# Mutating an antibody Fv against a bacterial DUF86 domain-containing protein

Target, a bacterial DUF86 domain-containing protein: MYNRKWKFRVDHILQSIQNIQDYTKSMTFNAFENDRKTVDAVVRNFLIIGEAVKFIPVNVQNRYKDIPWEVMRGMRNVLVHDYDRVKEEVLWETIQLEIQPLIPLLKKILDETDD

Starting Fv, numbered sequentially along each chain (H: heavy, L: light; unprefixed residues are the target's): VH: QVQLVQSGAEVKKPGSSVKVSCKASGGSFGYYSIGWVRQAPGQGLEWVGSVHRATGEANYARKFQGRVTITADKSSNIAYMELTSLRFEDTAVYYCAREPSSLLRLGSDGSPYDKQVWGQGTTVTVSS VL: QSALTQPPSASGSPGQSVTISCTGTYNDVGVFLRFSWYQQHAGKVPKLMIFEDSNRPSGVPDRFSGSKSGNTASLTVSGLQAEDEADYYCSSLLVELKRYVFGGGTKLTVL

Computed backbone of the complex, before any changes:
């Protein structure tokens, strides 16, 4: 039986999304952009997402093409090397609009693949 | 590049319904939302609603709530907008457009809005 | 009634700068507004000129610039050219509400 370590990486992505949602729950944008600790915690969880994608097999990524794997992987590189260009506005829009739709797509991977 | 191709013109009577289609080809469609915008003759642009292609979640302008249904077919690259109880003032060109994404800007060196694309428009005429 | 208010018209001579304003009048206080600007020539589909308040897509000349202060967005067209004559629409994504709204449009005339 092949090792399931890549499924744990999908779980890491899901947990990081949940962390981001929990940290920003009930905030306005103004509260978010003025809360350096929360901004930094959100950035760290986006980095974890980007790193985790690197360990998901290419054949799995090709099977679940509704997930923007290349972009998610790129977040780690952008946030490590070009952080000065990342505005709190872009983080906020991503939090509010774009991470929730990933949750059911990622859960589908866990539900459809063998242990 | 993604291209959005819409269904042909429709002539409808008041009180009836219309269903306009929007087919995407040549690109990543499944994660993006597809929005619907209309323009009555001589008037401005008006957002009708949108649907997330991959999840099927839809959002509507308050003006259209209860009369519009926007859907996406997960087995194809086709989105639909259905407007019911048509009125003369619903006469317009209806556009579909791929909505911009900040996720692409956060995670890539490219401009995600270079992939902003509109369909050619579908003329819906409500006439007795 | 649009929740975004634009002047109905604007004009300038070739080479001049023109600024078109877009002010949010929507009652949902505290909603983060992300502004875009669209150019529409007669009989054509709209073209995105500015996104996320101030960014240009590839291929849009840098004489088009956007800015935001509070609930007011501004599109500035510098070095005005004849082909800039068009209708200009602002739109806003009401981020927390997941809704878009459009302004009423501004007809820009090049004199």
């Amino acid at each position: 039986m092949y090792n399931r370590k890549w499924k744990f990486r999908v779980d890491h992505i899901l947990q990081s999304i949940q962390n981001i949602q929990d940290y920003t729950k009930s905030m306005t944008f103004n509260a978010f952009e003025n809360d350096r600790k929360t901004v930094d915690a959100v950035v760290r969880n986006f980095l974890i997402i980007g790193e985790a994608v690197k360990f998901i097999p290419v054949n799995v990524q090709n099977r679940y093409k509704d997930i923007p794997w290349e972009v998610m992987r790129g977040m780690r590189n952008v946030l490590v090397h070009d952080y000065d260009r990342v505005k709190e506005e872009v983080l906020w829009e991503t939090i509010q609009l774009e991470i929730q739709p990933l949750i059911p797509l990622l859960k589908k991977i866990l539900d459809e693949t063998d242990d | 590049q993604v291209q959005l191709v819409q269904s042909g013109a429709e002539v409808k009577k008041p009180g009836s319904s219309v269903k306009v289609s929007c087919k995407a080809s040549g690109g990543s469609f499944g994660y993006y939302s597809i929005g619907w915008v209309r323009q009555a003759p001589g008037q401005g642009l008006e957002w009708v609603g949108s649907v997330h292609r991959a999840t099927g979640e839809a959002n509507y302008a308050r003006k259209f709530q209860g009369r519009v249904t926007i859907t996406a077919d997960k087995s194809s690259n086709i989105a639909y907008m259905e407007l019911t109880s048509l009125r003369f003032e619903d006469t317009a060109v209806y556009y579909c457009a791929r909505e911009p994404s900040s996720l692409l800007r956060l995670g890539s060196d490219g401009s995600p809005y270079d992939k902003q694309v509109w369909g050619q428009g579908t003329t819906v005429t409500v006439s007795s | 009634q649009s929740a975004l208010t634009q002047p109905p018209s604007a004009s300038g001579s070739p080479g001049q700068s023109v600024t078109i304003s877009c002010t949010g009048t929507y009652n949902d206080v505290g909603v983060f507004l992300r502004f875009s600007w669209y150019q529409q020539h007669a009989g054509k589909v709209p073209k995105l000129m500015i996104f996320e308040d101030s960014n240009r897509p590839s291929g849009v000349p840098d004489r088009f610039s956007g800015s935001k202060s509070g609930n007011t967005a501004s599109l500035t067209v510098s070095g005005l050219q004849a082909e800039d004559e068009a209708d200009y629409y602002c739109s806003s994504l009401l981020v927390e509400l997941k809704r878009y709204v459009f302004g009423g449009g501004t007809k820009l005339t090049v004199l």

All structures and binding effects here are computational predictions, not experimental measurements.

## H:p.Leu104Ile

Should I prioritize H:p.Leu104Ile when choosing which binders to make?

There is no particular reason to; predicted binding is about unchanged. This CDR-H3 residue rests against Val71 on a target helix as either leucine or isoleucine, so the spot seems to accept both hydrophobic shapes. The starting design remains the baseline.

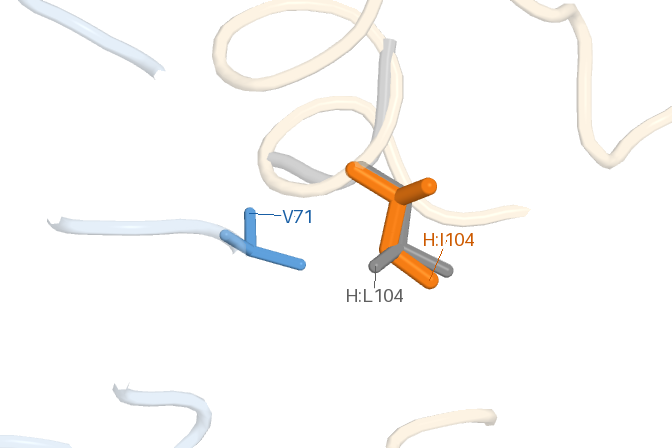
H:p.Leu104Ile beside target Val71, with the old side chain gray, the new one orange and the target blue. The close-ups each come from a single predicted structure, whose polar contacts are dashed; a bond that most other predictions lack is treated as absent in the text.

## L:p.Phe32Met and L:p.Arg34Tyr

Is complex formation favoured or disfavoured by L:p.Phe32Met with L:p.Arg34Tyr?

Disfavoured, by prediction, so both are dropped. In CDR-L1, L:Phe32 lies against target Phe29, Glu89 and Trp92, whereas methionine finds no lasting partner. L:Tyr34 trades arginine's salt bridge to Glu93 for packing there and backbone hydrogen bonds to Glu89 and Val90. This step cannot divide the blame between the mutations.

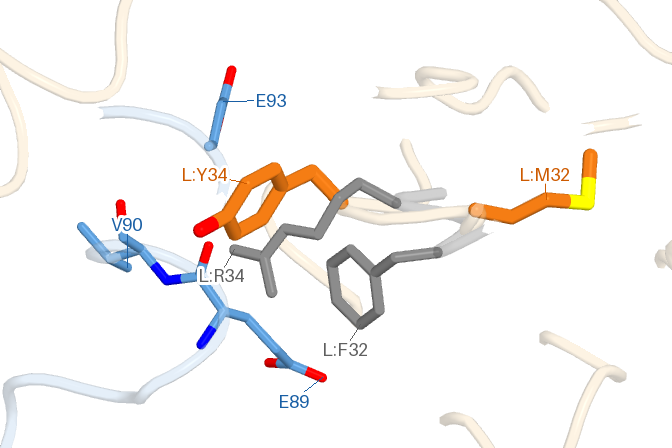
L:p.Phe32Met and L:p.Arg34Tyr near target Glu89, Val90 and Glu93, with the old binder overlaid on the new pose.

## H:p.Leu104Ile and L:p.Leu93Met

If H:p.Leu104Ile and L:p.Leu93Met were made together, would you call the result a stronger or weaker binder?

Neither; it is predicted to match the baseline, which stays. H:Ile104 again meets target Val71. In CDR-L3, L:Met93 leans on Leu97 where leucine leaned on Glu93. A hydrophobic neighbour should suit methionine, but no net benefit appears.

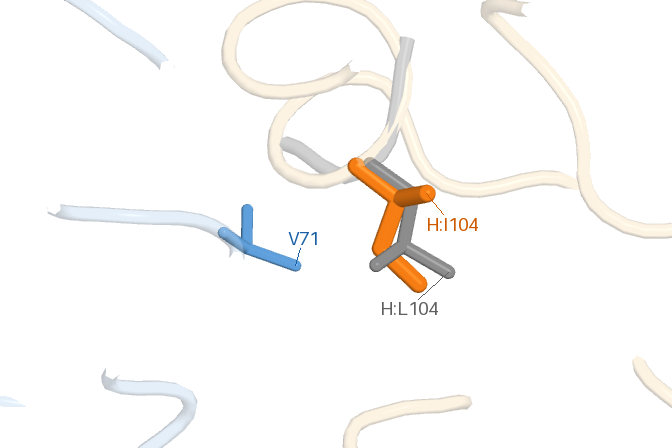
H:p.Leu104Ile beside target Val71.

## H:p.Leu103Trp

Would one anticipate the H:p.Leu103Trp variant to bind less well than the baseline?

No, comparable binding is anticipated, and leucine stays. H:Leu103 in CDR-H3 contacts target Thr94 and Glu98. The larger tryptophan also reaches Phe46, Pro68, Met72, Met75, Ile99 and Leu102. However, hydrogen bonds to Glu98 from its own backbone and from H:Ser102 disappear, perhaps cancelling the extra burial.

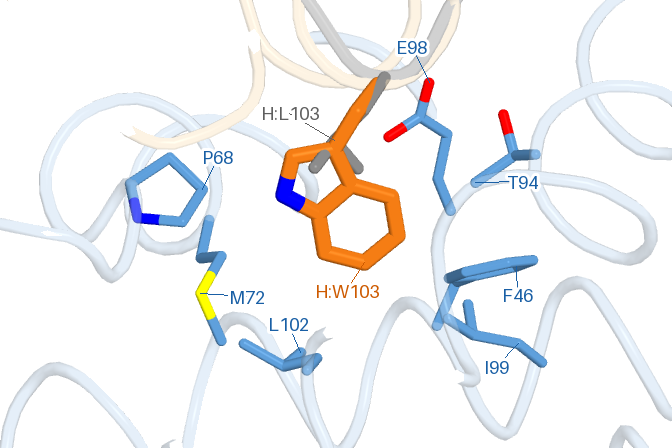
H:p.Leu103Trp among target Phe46, Pro68, Met72, Thr94, Glu98, Ile99 and Leu102.

## H:p.Leu106Tyr

Is the H:p.Leu106Tyr variant likely to gain or lose affinity?

It is predicted to lose affinity and is set aside. H:Leu106 in CDR-H3 nestles among target Phe46, Met75, Leu91 and Thr94. Tyrosine keeps only Met75, turning toward Val78 and Val86, while nearby backbone hydrogen bonds to Glu98 break. The largely hydrophobic pocket probably cannot accommodate a long ring with a polar tip.

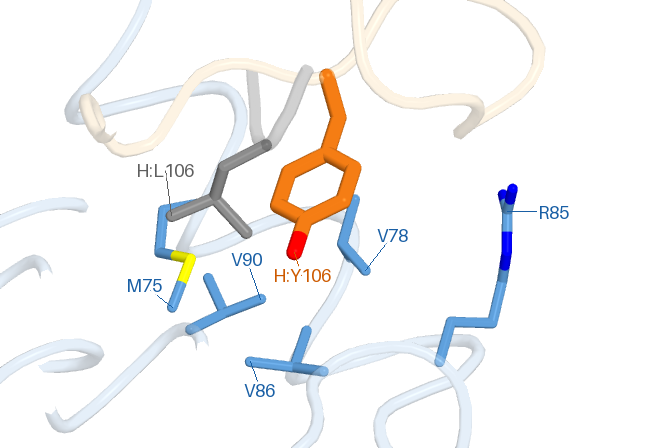
H:p.Leu106Tyr near target Met75, Val78 and Val86, with the old binder overlaid on the new pose.

## H:p.Leu103Val and H:p.Arg105Thr

What is the expected outcome of H:p.Leu103Val with H:p.Arg105Thr?

Binding is expected to be impaired, and neither is kept. Both shorten CDR-H3 side chains. H:Val103 still touches target Glu98 but gives up Thr94 and the backbone hydrogen bond, while H:Thr105 loses arginine's contact with Val90. H:Ser101 and H:Ser102 also lose hydrogen bonds to Glu98. Either mutation, or both, may loosen the loop.

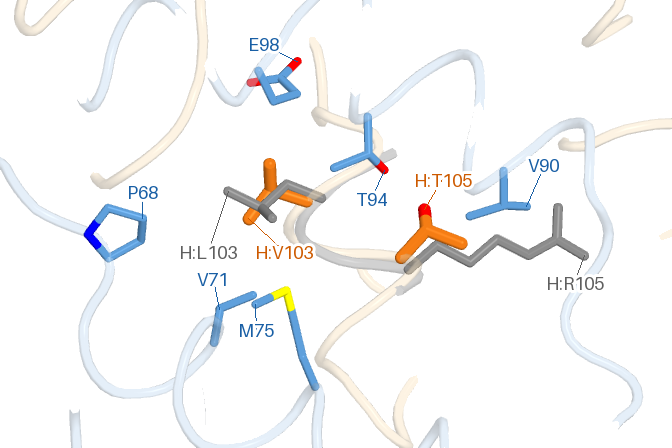
H:p.Leu103Val and H:p.Arg105Thr near target Val90, Thr94 and Glu98.

## L:p.Leu93Ile

Does L:p.Leu93Ile deserve priority among binders to make?

Not particularly; modelled binding holds level and the baseline stands. Leucine sits against target Glu93, whereas isoleucine only grazes Glu93 and Leu97. As with methionine, the change matters little, suggesting that this CDR-L3 contact carries little weight.

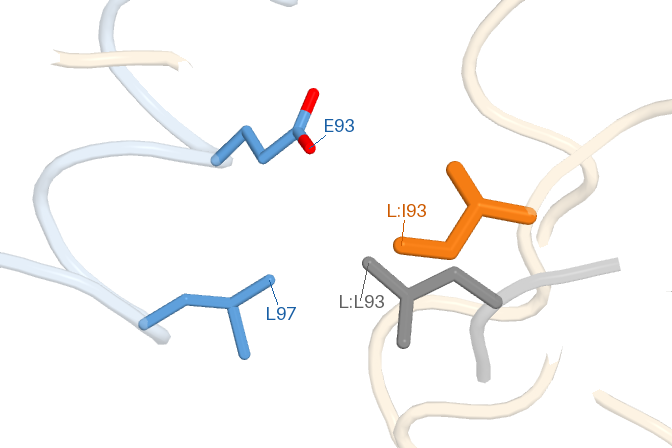
L:p.Leu93Ile near target Glu93 and Leu97.

## L:p.Arg34Tyr

Does L:p.Arg34Tyr alone favour or disfavour the complex?

It disfavours it in the prediction and is discarded. Tyrosine again replaces the salt bridge to target Glu93 with packing and backbone hydrogen bonds around Glu89 and Val90. Meanwhile, H:Ser101 loses its bond to Glu98. The bulky ring may shift the binder, and it could account for the earlier pair's setback without L:p.Phe32Met.

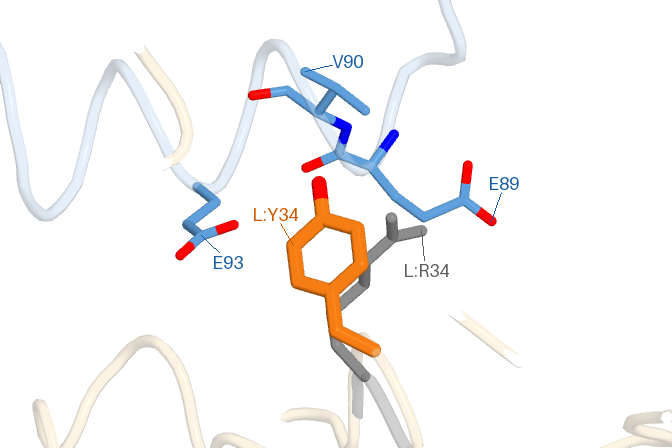
L:p.Arg34Tyr near target Glu89, Val90 and Glu93, with the old binder overlaid on the new pose.

## H:p.Gly107Val

Would H:p.Gly107Val give a stronger or weaker binder?

Neither, by prediction, so glycine stays. This CDR-H3 glycine only skims the target helix, while valine settles against Val71, Gly74 and Met75. That gain may be offset because H:Leu106 leaves Leu91, and H:Ser102 and H:Leu103 lose hydrogen bonds to Glu98.

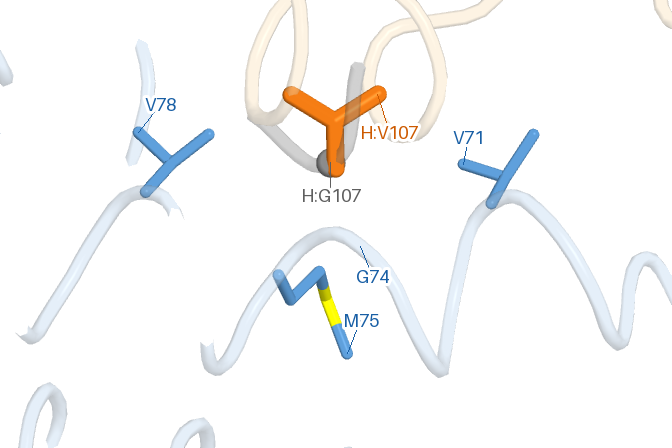
H:p.Gly107Val beside target Val71, Gly74, Met75 and Val78.

## H:p.Gly107Ile

Would one expect H:p.Gly107Ile to bind less well than the baseline?

No, similar binding is expected, and it is not adopted. Isoleucine covers the same target patch as valine, but H:Leu106 now slips from both Phe46 and Leu91. Filling the space beside glycine seems to come at its neighbour's expense.

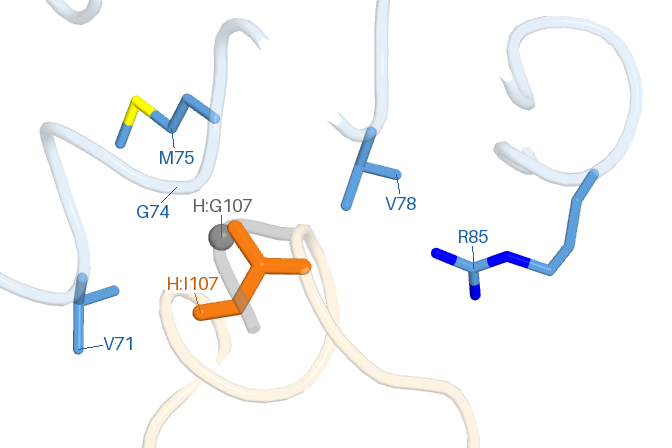
H:p.Gly107Ile beside target Val71, Gly74, Met75 and Val78.

## L:p.Arg34Lys and L:p.Leu93Met

Is affinity likely to rise or fall with L:p.Arg34Lys and L:p.Leu93Met?

It is predicted to fall, so the pair is dropped. L:Lys34 preserves the salt bridge to target Glu93, and L:Met93 moves onto Leu97 as before. Methionine's earlier tolerance casts suspicion on lysine, though lysine is not tested alone. The contacts offer no clear explanation.

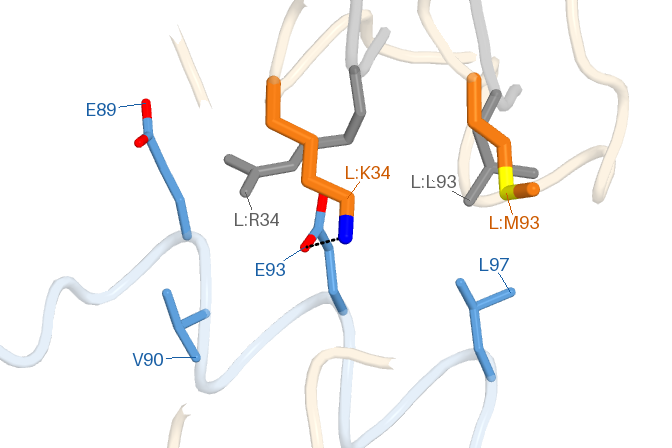
L:p.Arg34Lys and L:p.Leu93Met near target Glu89, Val90, Glu93 and Leu97.

## H:p.Phe29Ser and L:p.Arg34Asn

How are H:p.Phe29Ser and L:p.Arg34Asn expected to compare with the baseline?

Predicted binding improves, and the pair becomes the baseline. H:Phe29 in CDR-H1 has no steady target contact, while serine brushes the loop from Lys65 to Pro68. L:Asn34 gives up the salt bridge and only lightly meets Glu93.

H:Tyr31 gains packing on Pro101 and Leu105 and a hydrogen bond to the Leu102 backbone. Smaller side chains may let the binder settle differently, but neither mutation can be credited alone.

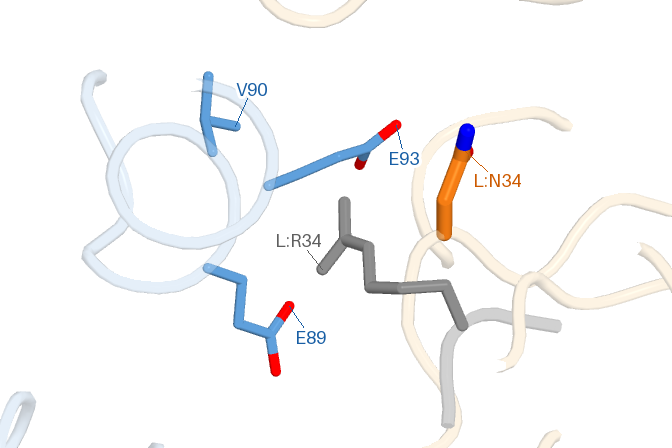
L:p.Arg34Asn near target Glu89, Val90 and Glu93.

## H:p.Thr55Val

Should I prioritize H:p.Thr55Val?

Yes; predicted binding rises, and this variant becomes the baseline. In CDR-H2, threonine touches target Pro101. Valine keeps that contact and adds Leu105. Replacing a hydroxyl with a methyl at nearly constant size probably suits this nonpolar helix surface.

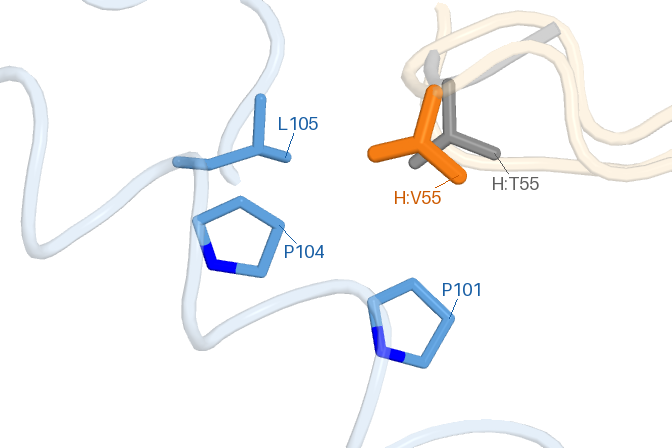
H:p.Thr55Val beside target Pro101, Pro104 and Leu105.

## H:p.Tyr31Lys and H:p.Ser108Leu

Is complex formation favoured or disfavoured by H:p.Tyr31Lys with H:p.Ser108Leu?

Strongly disfavoured in the prediction, so neither is kept. H:Tyr31 in CDR-H1 lies against target Pro68, Pro101, Leu102 and Leu105 and hydrogen-bonds to the backbone of Glu98 and Leu102. Lysine abandons all this for a salt bridge to Glu70 and contact with Val71. Position 108 in CDR-H3 stays marginal, near Val78, with either side chain. Losing the tyrosine is the likelier cause, though it is not isolated.

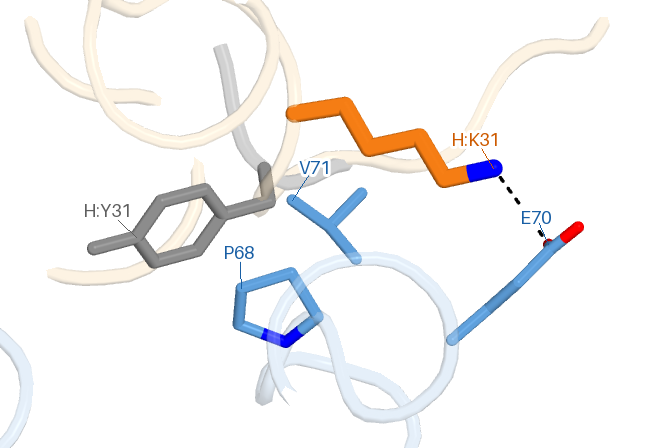
H:p.Tyr31Lys near target Pro68, Glu70 and Val71, with the old binder overlaid on the new pose.

## L:p.Asp53Lys

Would you call the L:p.Asp53Lys variant a stronger or weaker binder?

Neither; predicted binding is comparable and the baseline stays. In CDR-L2, aspartate sits near the like-charged target Glu89, and lysine turns that into a salt bridge. However, framework L:Lys68 loses its own bridge to Glu89, so one lysine may merely replace the other.

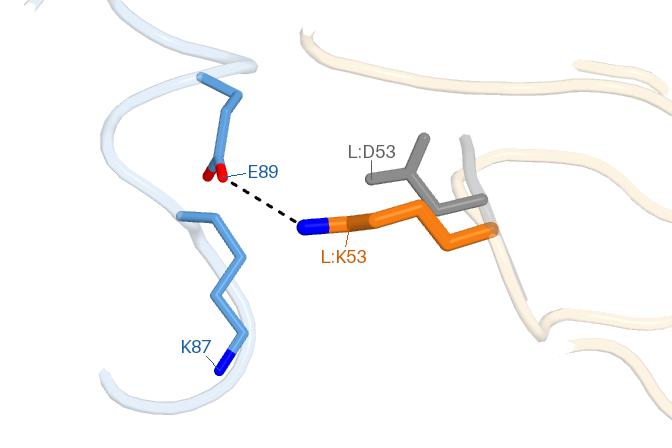
L:p.Asp53Lys near target Lys87 and Glu89.

## The final design

The best design carries H:p.Phe29Ser, H:p.Thr55Val and L:p.Arg34Asn. It is predicted to bind far better than the start, with a confidently modelled interface in which L:Asn34 hydrogen-bonds to target Glu93.

Final sequence: VH: QVQLVQSGAEVKKPGSSVKVSCKASGGSSGYYSIGWVRQAPGQGLEWVGSVHRAVGEANYARKFQGRVTITADKSSNIAYMELTSLRFEDTAVYYCAREPSSLLRLGSDGSPYDKQVWGQGTTVTVSS VL: QSALTQPPSASGSPGQSVTISCTGTYNDVGVFLNFSWYQQHAGKVPKLMIFEDSNRPSGVPDRFSGSKSGNTASLTVSGLQAEDEADYYCSSLLVELKRYVFGGGTKLTVL

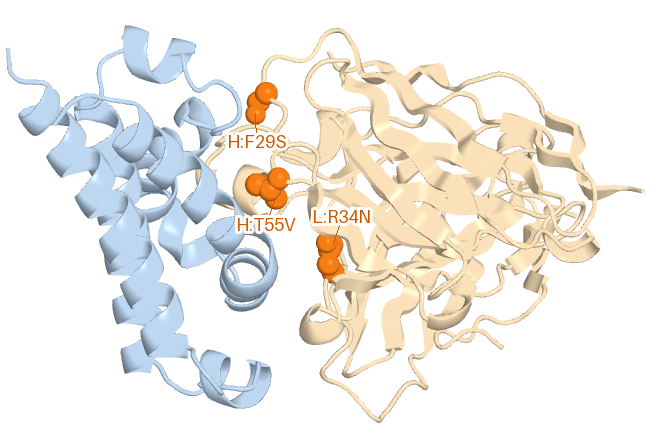
The final complex, with the target pale blue, the binder pale orange and the mutated side chains as orange spheres.

## What this target wants

The predictions favour hydrophobic packing supported by hydrogen bonds. On the target surface around Pro101, Leu102 and Leu105, they favour tyrosine at H:31 and a small nonpolar valine at H:55. In CDR-H3, they favour leucine at H:106 for the pocket lined by Phe46, Met75 and Leu91, with H:Ser101, H:Ser102 and the H:Leu103 backbone bonding to Glu98. Near Glu93, the preferred combination has a short, neutral asparagine at L:34 together with serine at H:29.

The hydrophobic swaps at H:104, H:107 and L:93, and tryptophan at H:103, are tolerated without predicted gain. The predictions argue against tyrosine at H:106 or L:34, against shortening H:103 and H:105 together and, less certainly, against lysine at H:31 or L:34. None of the salt bridges formed by a substituted residue comes with better predicted binding.